Researcher: The target is ribosomal protein L22 like 1, from Boreoeutheria: MAPQKDKKPKKSTWKFNLDFTHPIEDGIFDSGNFEQFLREKVKVNGKTGNLGNVVHIECFKNKITVVSEKQFSKRYLKYLTKKYLKKNNLRDWLRVVASDKETYELRYFQISQDEDGSESED

The starting antibody Fv, with its heavy chain (HC) and light chain (LC) each numbered sequentially, is: VH: QVQLVQSGAEVKKPGSSVKVSCKASGGSILVPSLSWVRQAPGQGLEWMGWIAPILGKTNYAQKFQGRVIITADESSNTAYMELNSLKSEDTAVYYCAKKRYYYDRDNGKYIYRELEIWGQGTMVTVSS VL: DIVLTQTPLSLPVSLGDQASISCRSSQSLLDSDGVNKLHWYLQKPGQSPKLLIYKASNRVSGVPDRFSGSGSGTDFTLKISRVEAEDLGVYFCSQNLEAPQYTFGAGTKLELK

Modelled complex:
Amino acid sequence: MAPQKDKKPKKSTWKFNLDFTHPIEDGIFDSGNFEQFLREKVKVNGKTGNLGNVVHIECFKNKITVVSEKQFSKRYLKYLTKKYLKKNNLRDWLRVVASDKETYELRYFQISQDEDGSESED
Amino acid sequence: QVQLVQSGAEVKKPGSSVKVSCKASGGSILVPSLSWVRQAPGQGLEWMGWIAPILGKTNYAQKFQGRVIITADESSNTAYMELNSLKSEDTAVYYCAKKRYYYDRDNGKYIYRELEIWGQGTMVTVSS
Amino acid sequence: DIVLTQTPLSLPVSLGDQASISCRSSQSLLDSDGVNKLHWYLQKPGQSPKLLIYKASNRVSGVPDRFSGSGSGTDFTLKISRVEAEDLGVYFCSQNLEAPQYTFGAGTKLELK
Repeated sequence: MAPQKDKKPKKSTWKFNLDFTHPIEDGIFDSGNFEQFLREKVKVNGKTGNLGNVVHIECFKNKITVVSEKQFSKRYLKYLTKKYLKKNNLRDWLRVVASDKETYELRYFQISQDEDGSESED
Repeated sequence: QVQLVQSGAEVKKPGSSVKVSCKASGGSILVPSLSWVRQAPGQGLEWMGWIAPILGKTNYAQKFQGRVIITADESSNTAYMELNSLKSEDTAVYYCAKKRYYYDRDNGKYIYRELEIWGQGTMVTVSS
Repeated sequence: DIVLTQTPLSLPVSLGDQASISCRSSQSLLDSDGVNKLHWYLQKPGQSPKLLIYKASNRVSGVPDRFSGSGSGTDFTLKISRVEAEDLGVYFCSQNLEAPQYTFGAGTKLELK
């Protein structure tokens, strides 16, 4: 019999995604350049450039996943992404929009909406 | 709705250049990007290249590398394709084309379709 | 370069026939996001190409349901269940797996017998 209860794991891993499928398909977003930006700008213990084994950035064709062993908020990913978009003159064209609890998506704004695909009128 | 209107037909001599315009209305020429596609008489479609004006990026098919220049002008809302050192085999209809993007209210998401907005085409005839 | 091979190049039909057009790719068009980057266009004489099917099987709004796209990887098919006069023209498949570059098939001319 177990004489002591195992301590429940505290949440010690934070995982968030940025999806840029559409900007990549259009060729206007550079995922490699964004990955490098994140590696340079993410702060660990108040310092940039110090990811070590604490923050893992995984770059896929259509998304980036950030996994952190230190506290890392979804809003922090949004902040860094907006900073990147501003630095690269994309802020007027792309928005960072939540698509689920762990994921942001890059969407265009100022793209004309086409009524031929809208089947819902509430 | 975005519409693309191209410049009129041109007749050119071999060795010269042509510059075809593509003006957008109902939307921006800059966003997200624009492709040029040509079609020789009785033949299939051939992608020539593309511009993403916001990034200052172009990409050209290898066949046209060094002869084609694609540009965009925000103030006139117009894109251009210039093809240099014309040959008789460059006789074709030249199209500009853009992807269509719309909001799907039933699923609460944006749908990106492929090259769906096409200019009317510009016939360029290269003859001696 | 990704080569698309369409068969047949000419498809004579009678109105009301079923038509089937094949597009074979020199390499898989199934992208890392699980989406096949193959598309179908119809071009009628004197007109710009018209997108019918995108991402293998998605019909553009307003395209009749007699059109269907299927396939994955390297082999794709466009079917017309009952050909009507307005369906006559040249059908192209197209791919953009390595955006922003596109390639097109040579076309299939759907014409009356």

Modeller: All structures and changes in binding here come from computation, not measurement.

Researcher: What happens with HC G27A and HC P32W, both in CDR-H1?

Modeller: The mutant gives a predicted loss, so the starting design stays as the baseline. Neither is placed reliably on the target, which leaves no contacts to explain the result. Glycine allows unusual backbone angles and proline restricts them, so either swap might alter the loop's shape.

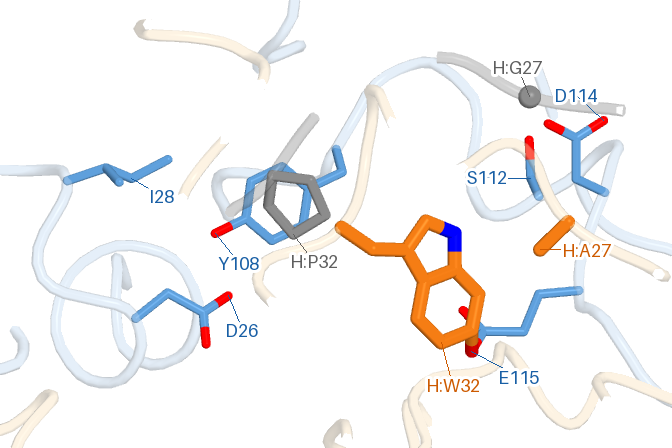
HC G27A and HC P32W near target Asp26, Ile28 and Tyr108, with old side chains gray, new ones orange and target residues blue. Dashes in these pictures mark polar contacts in a single prediction; some don't hold up in repeat predictions, and the text doesn't count them.

Researcher: And LC D33T, in CDR-L1?

Modeller: Predicted binding is essentially unchanged, and the baseline stands. Threonine removes a negative charge while staying small and polar, but the binding pose remains uncertain.

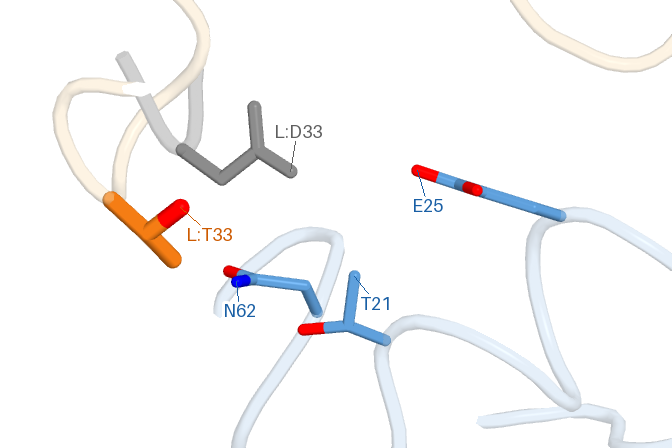
LC D33T with target Thr21, Glu25 and Asn62.

Researcher: How about HC P32I with HC Y102F?

Modeller: That pair brings a predicted loss. Isoleucine replaces the proline ring with a branched side chain, while phenylalanine removes a hydroxyl from CDR-H3. With no dependable pose, I cannot tie the loss to either.

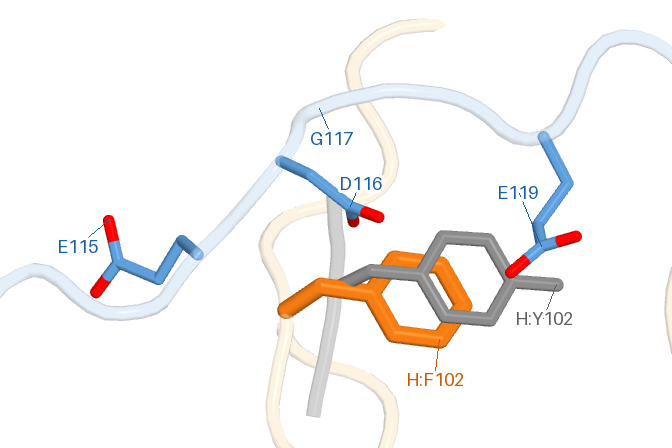
HC Y102F near target Glu115, Asp116 and Glu119, with the old binder overlaid on the new pose.

Researcher: What do LC D31F and LC K37Y do together?

Modeller: They make no real difference to predicted binding and are not kept. Opposite charges in CDR-L1 both become aromatic rings, without settling how the antibody sits.

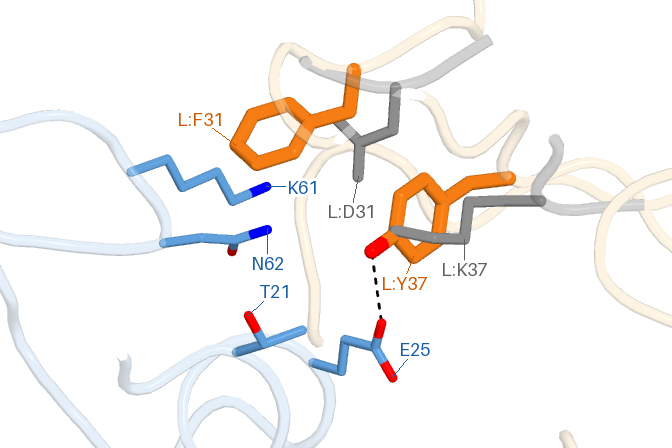
LC D31F and LC K37Y with target Glu25, Lys61 and Asn62.

Researcher: Suppose we combine HC P32M and HC Y102I.

Modeller: The result is a predicted loss. Methionine is more flexible than proline, and isoleucine lacks tyrosine's ring and hydroxyl. Contacts remain unresolved, though every losing mutant so far replaces HC Pro32.

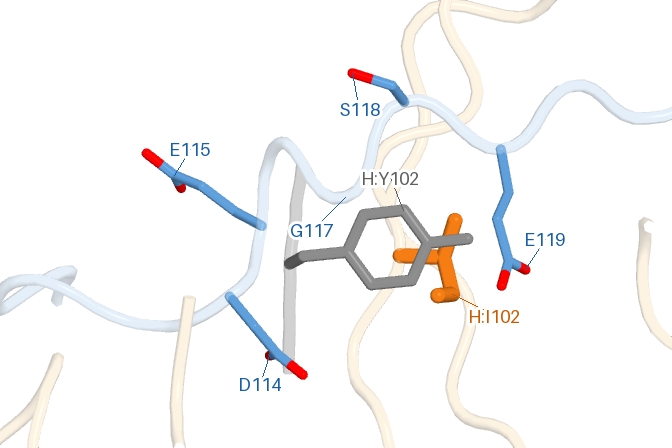
HC Y102I with target Asp114, Glu115 and Ser118.

Researcher: What about HC L30F alone?

Modeller: It comes out level with the baseline in the predictions. The original leucine has no reliable placement, whereas HC Phe30 rests against target Trp93. An aromatic ring is a reasonable partner for tryptophan, but this contact brings no evident benefit, and leucine stays.

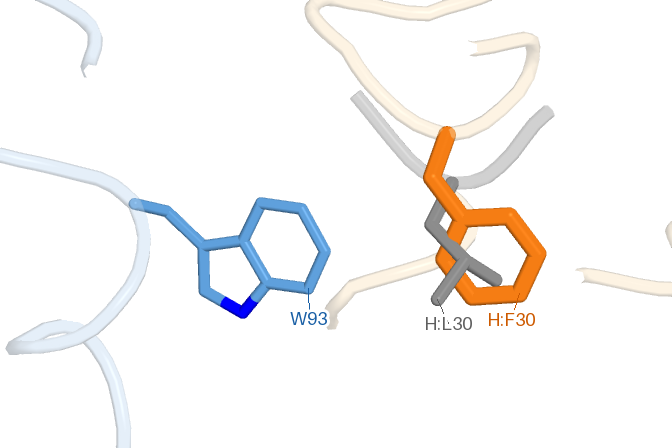
HC L30F with target Trp93.

Researcher: And HC S33D with HC D106E?

Modeller: A predicted loss follows. The first swap adds a negative charge to CDR-H1, and the second lengthens an acidic side chain in CDR-H3. Extra negative charge might suit the target's acidic stretches poorly, but the pose is too uncertain to show that.

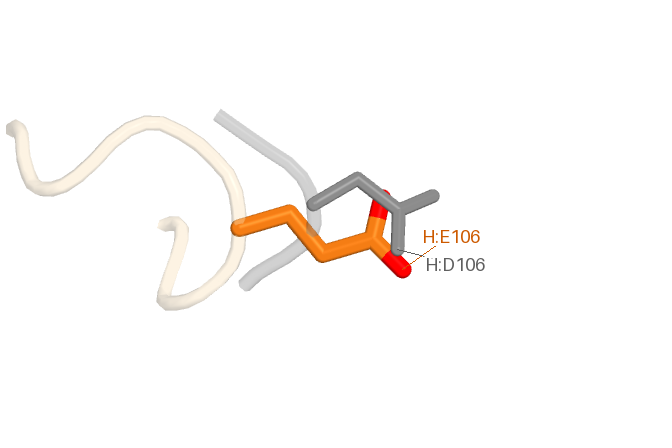
HC D106E, with the old binder overlaid on the new pose and no target residue near enough to draw.

Researcher: What does reversing a charge with LC D31K do?

Modeller: Predicted binding holds steady, so the baseline keeps its aspartate. Neither residue has a trustworthy partner in these models, so this says little about which charge the position prefers.

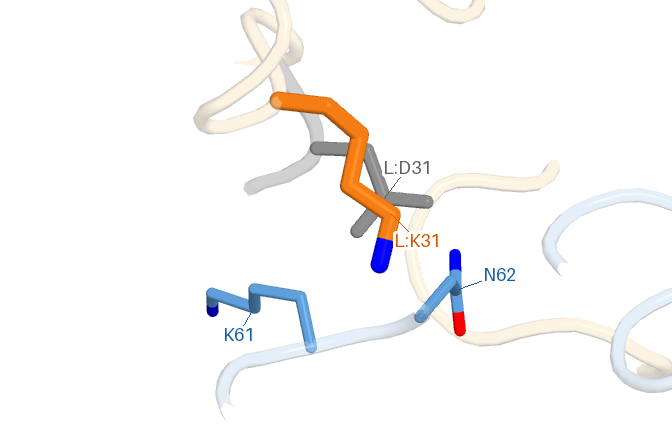
LC D31K with target Lys61 and Asn62.

Researcher: How do HC R100T and LC D33N fare?

Modeller: There is no appreciable predicted change, and neither is kept. CDR-H3 gives up a positive charge and CDR-L1 a negative one, both for neutral polar groups. The docking is still ambiguous.

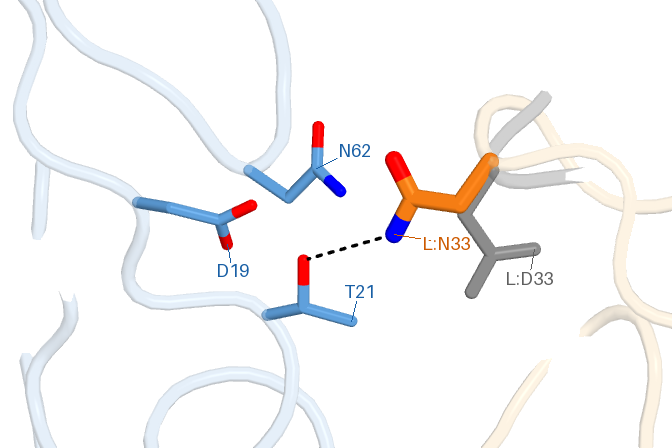
LC D33N near target Asp19, Thr21 and Asn62, with the old binder overlaid on the new pose.

Researcher: And HC L55F, in CDR-H2?

Modeller: This mutant is predicted to match the baseline, so leucine remains. A larger, flatter hydrophobic side chain does not produce a well-defined pose.

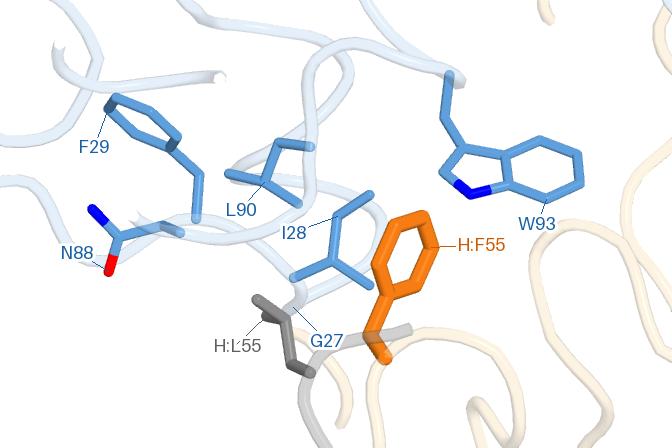
HC L55F with target Ile28, Phe29, Leu90 and Trp93.

Researcher: What about HC P32L with LC S32A?

Modeller: They give a predicted loss. Leucine frees the CDR-H1 backbone, and alanine removes a hydroxyl from CDR-L1. There are no reliable contacts to compare. Suspicion of the proline swap grows, although it has always come with another change.

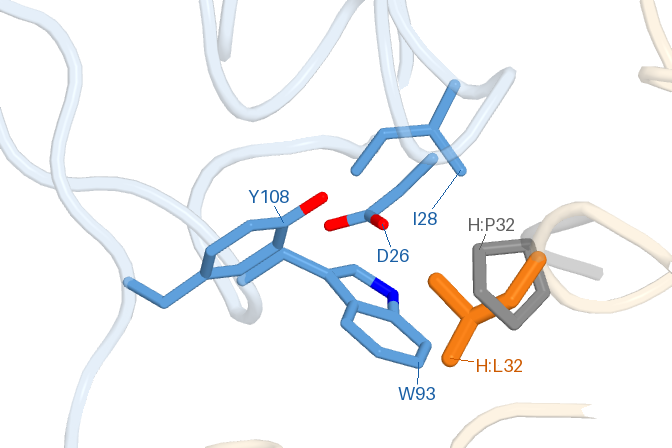
HC P32L near target Asp26, Trp93 and Tyr108, with the old binder overlaid on the new pose.

Researcher: What comes of HC S28T and HC D106S?

Modeller: This is a predicted gain, and the mutant becomes the baseline. Where the pose was unresolved, HC Thr28 now lies against target Trp93, and its extra methyl group may suit that ring. HC Ser106 makes no lasting contact, though removing an aspartate could ease repulsion from the target's acidic tail. The swaps arrive together, so neither can claim the credit.

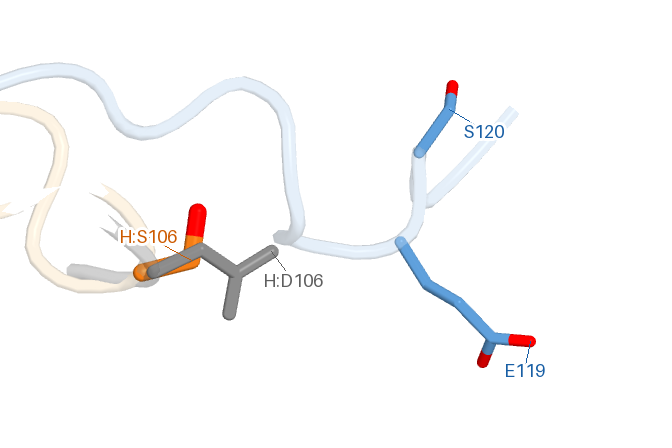
HC D106S with target Glu119 and Ser120.

Researcher: On that baseline, what does HC L55K do?

Modeller: It yields a predicted gain and is carried forward. HC Leu55 packs against target Ile28 and Phe29. The lysine keeps Ile28, trades Phe29 for Leu90, and hydrogen bonds to the backbone of target Asn88. The pose also moves, bringing HC Trp50 against target Asp26.

Lysine's long carbon chain can cover hydrophobic surface while its amino group reaches a carbonyl. That combination may be the advantage, since phenylalanine, which lacks a polar tip, makes no predicted difference on the starting design. The repositioning could also contribute.

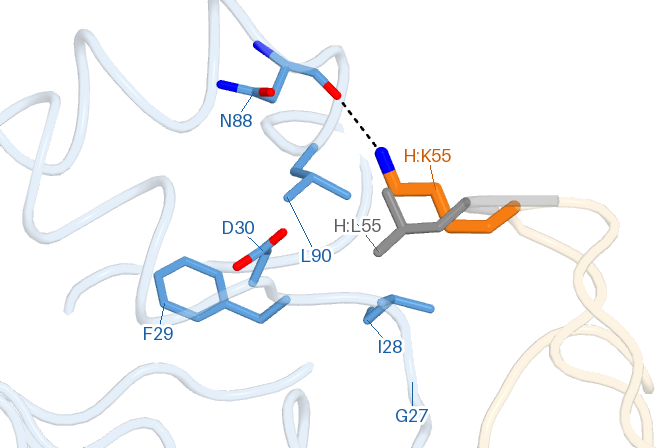
HC L55K with target Ile28, Phe29, Asn88 and Leu90.

Researcher: And HC P32Y by itself?

Modeller: The outcome is a predicted loss, so proline stays. HC Pro32 only grazes target Asp26, while the tyrosine packs against target Tyr108. The antibody repositions, and the backbone of LC Leu97 gains a hydrogen bond to target Lys61.

Those added contacts do not explain a loss. Since tryptophan, isoleucine, methionine and leucine here also appear in losing mutants, I infer that proline's compact shape or its hold on the loop matters more than extra contact.

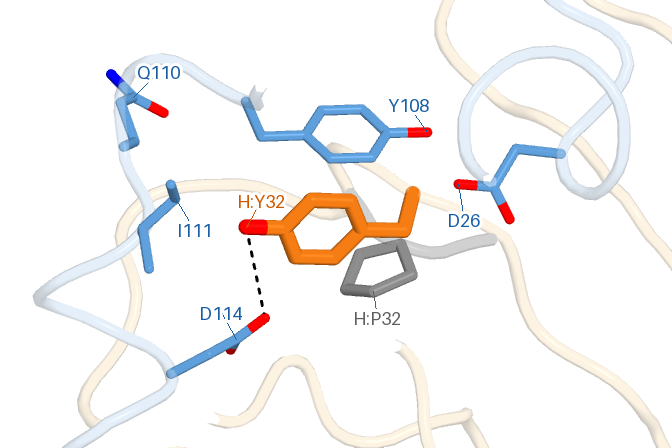
HC P32Y with target Asp26, Tyr108 and Gln110.

Researcher: What about HC Y103T with LC A99P?

Modeller: Together they produce a predicted gain, and both join the baseline. In CDR-H3, HC Tyr103 just brushes target Asp114, whereas HC Thr103 hydrogen bonds through its backbone to target Gln110. In CDR-L3, LC Ala99 has no stable partner, but the proline sits against target Glu25.

The pose adjusts as well. HC Tyr101 hydrogen bonds to the backbone of target Phe109, and HC Tyr110 does so to the backbone of target Tyr108 while packing against target His22. An unfavorable approach between LC Lys37 and target Lys61 disappears. The smaller threonine may let CDR-H3 lie closer, and proline may steady CDR-L3, but their contributions cannot be separated.

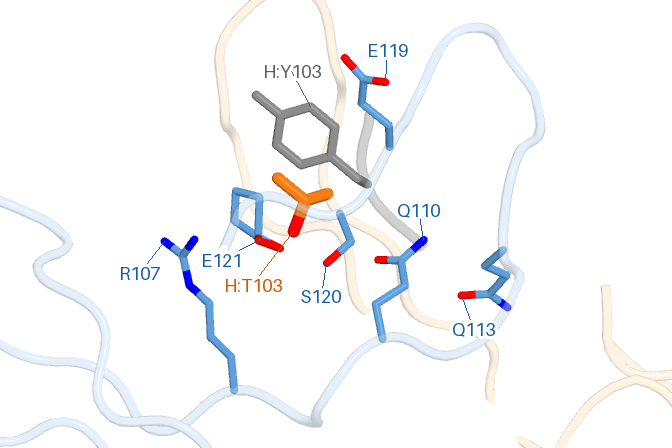
HC Y103T with target Arg107, Gln110 and Gln113.

Researcher: How does HC N107S compare?

Modeller: Predicted binding is about the same, so asparagine stays. Neither small polar residue at this CDR-H3 position keeps contact with the target, which probably explains the tolerance. LC Lys37 comes near target Lys61 again, without an evident overall cost.

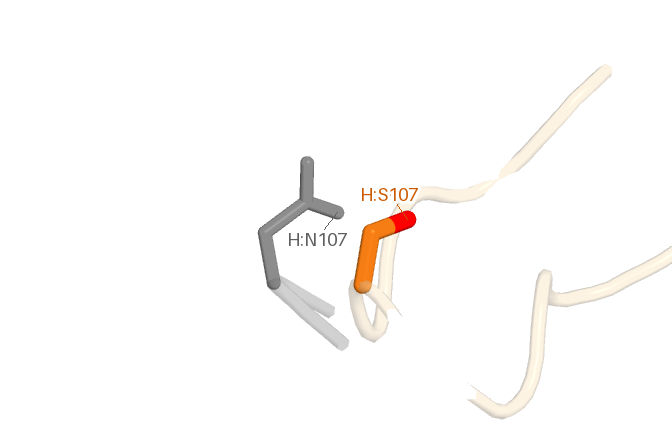
HC N107S, with no target residue near enough to draw.

Researcher: And HC T28W with HC R100Y?

Modeller: That mutant shows a predicted loss, and the baseline is retained. HC Thr28 lightly touches target Trp93 and Ile111, and tryptophan packs more fully against both. However, HC Arg100 forms a salt bridge with target Glu115, and the tyrosine finds no steady partner.

As the pose moves, HC Leu30 leaves target Trp93, and HC Ser33 loses its hydrogen bond and packing with target Asp26. In exchange, HC Pro32 meets Asp26, HC Pro53 meets Trp93, and HC Thr103 hydrogen bonds to the backbone of target Tyr108.

The bulky tryptophan may displace CDR-H1, or the missing salt bridge may be costly. Neither swap is isolated, and the mutant containing HC R100T is neutral on the unsettled starting design, so any value of the arginine may depend on this pose.

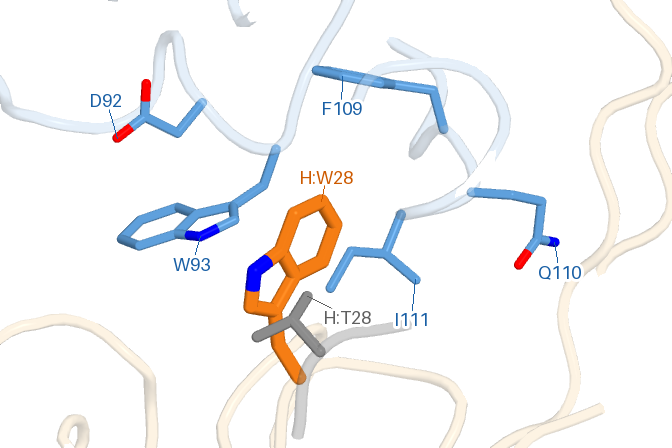
HC T28W with target Trp93, Phe109 and Ile111.

Researcher: Which design is best overall?

Modeller: The one carrying HC S28T, L55K, Y103T and D106S with LC A99P. It shows a large predicted gain over the start, with moderate confidence in its modelled interface. Its sequence is: VH: QVQLVQSGAEVKKPGSSVKVSCKASGGTILVPSLSWVRQAPGQGLEWMGWIAPIKGKTNYAQKFQGRVIITADESSNTAYMELNSLKSEDTAVYYCAKKRYYTDRSNGKYIYRELEIWGQGTMVTVSS VL: DIVLTQTPLSLPVSLGDQASISCRSSQSLLDSDGVNKLHWYLQKPGQSPKLLIYKASNRVSGVPDRFSGSGSGTDFTLKISRVEAEDLGVYFCSQNLEPPQYTFGAGTKLELK

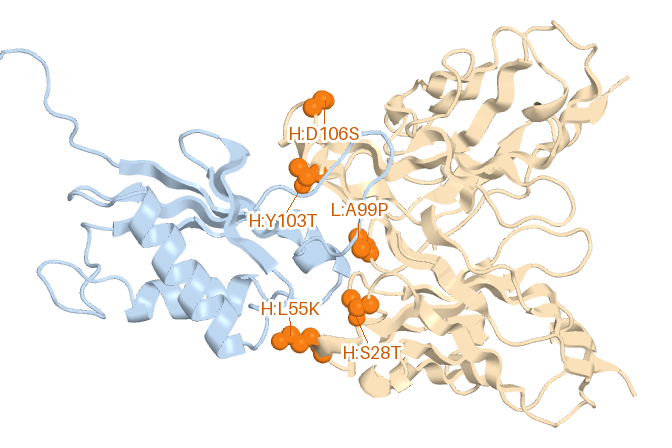
The final complex, with the target pale blue, the binder pale orange and side chains that differ from the start as orange spheres.

Researcher: So what does this target want from a binder?

Modeller: The predictions favor hydrophobic cover for target Ile28, Trp93 and Tyr108. HC Leu30, Val31 and Ile54 meet Trp93, HC Val31 and Pro32 meet Tyr108, and HC Ile54 and Lys55 meet Ile28. Lysine is favored at HC position 55, although its hydrogen bond to Asn88 does not persist in the final model.

Along target residues 107 to 110, the models favor CDR-H3 residues that pack and hydrogen bond. HC Tyr101 and Tyr110 reach the target's backbone, HC Thr103 bonds through its own backbone to Gln110, and HC Tyr110 and Tyr112 also cover target His22. Further along, HC Arg105 lies against target Gly117 and Ser118.

The target's acidic residues take hydrogen bond donors and positive charges. Asp26 accepts bonds from HC Ser33 and Tyr112, with HC Trp50 packed alongside. Glu25 pairs with HC Lys99 and LC Lys37 and touches LC Pro99, while Glu115 pairs with HC Arg100. Conversely, target Lys61 pairs with LC Asp31. These salt bridges are not tested individually in this pose, nor is the possible repulsion between HC Glu114 and target Glu25.

The clearest thing to avoid is replacing HC Pro32. More tentatively, the predictions disfavor an acid at HC position 33, beside target Asp26, and combining a bulky residue at HC position 28 with removal of HC Arg100. Aromatic swaps bring no predicted gain in these mutants even when they add contact, so the predictions favor keeping CDR-H1 compact and matching the target's polar groups.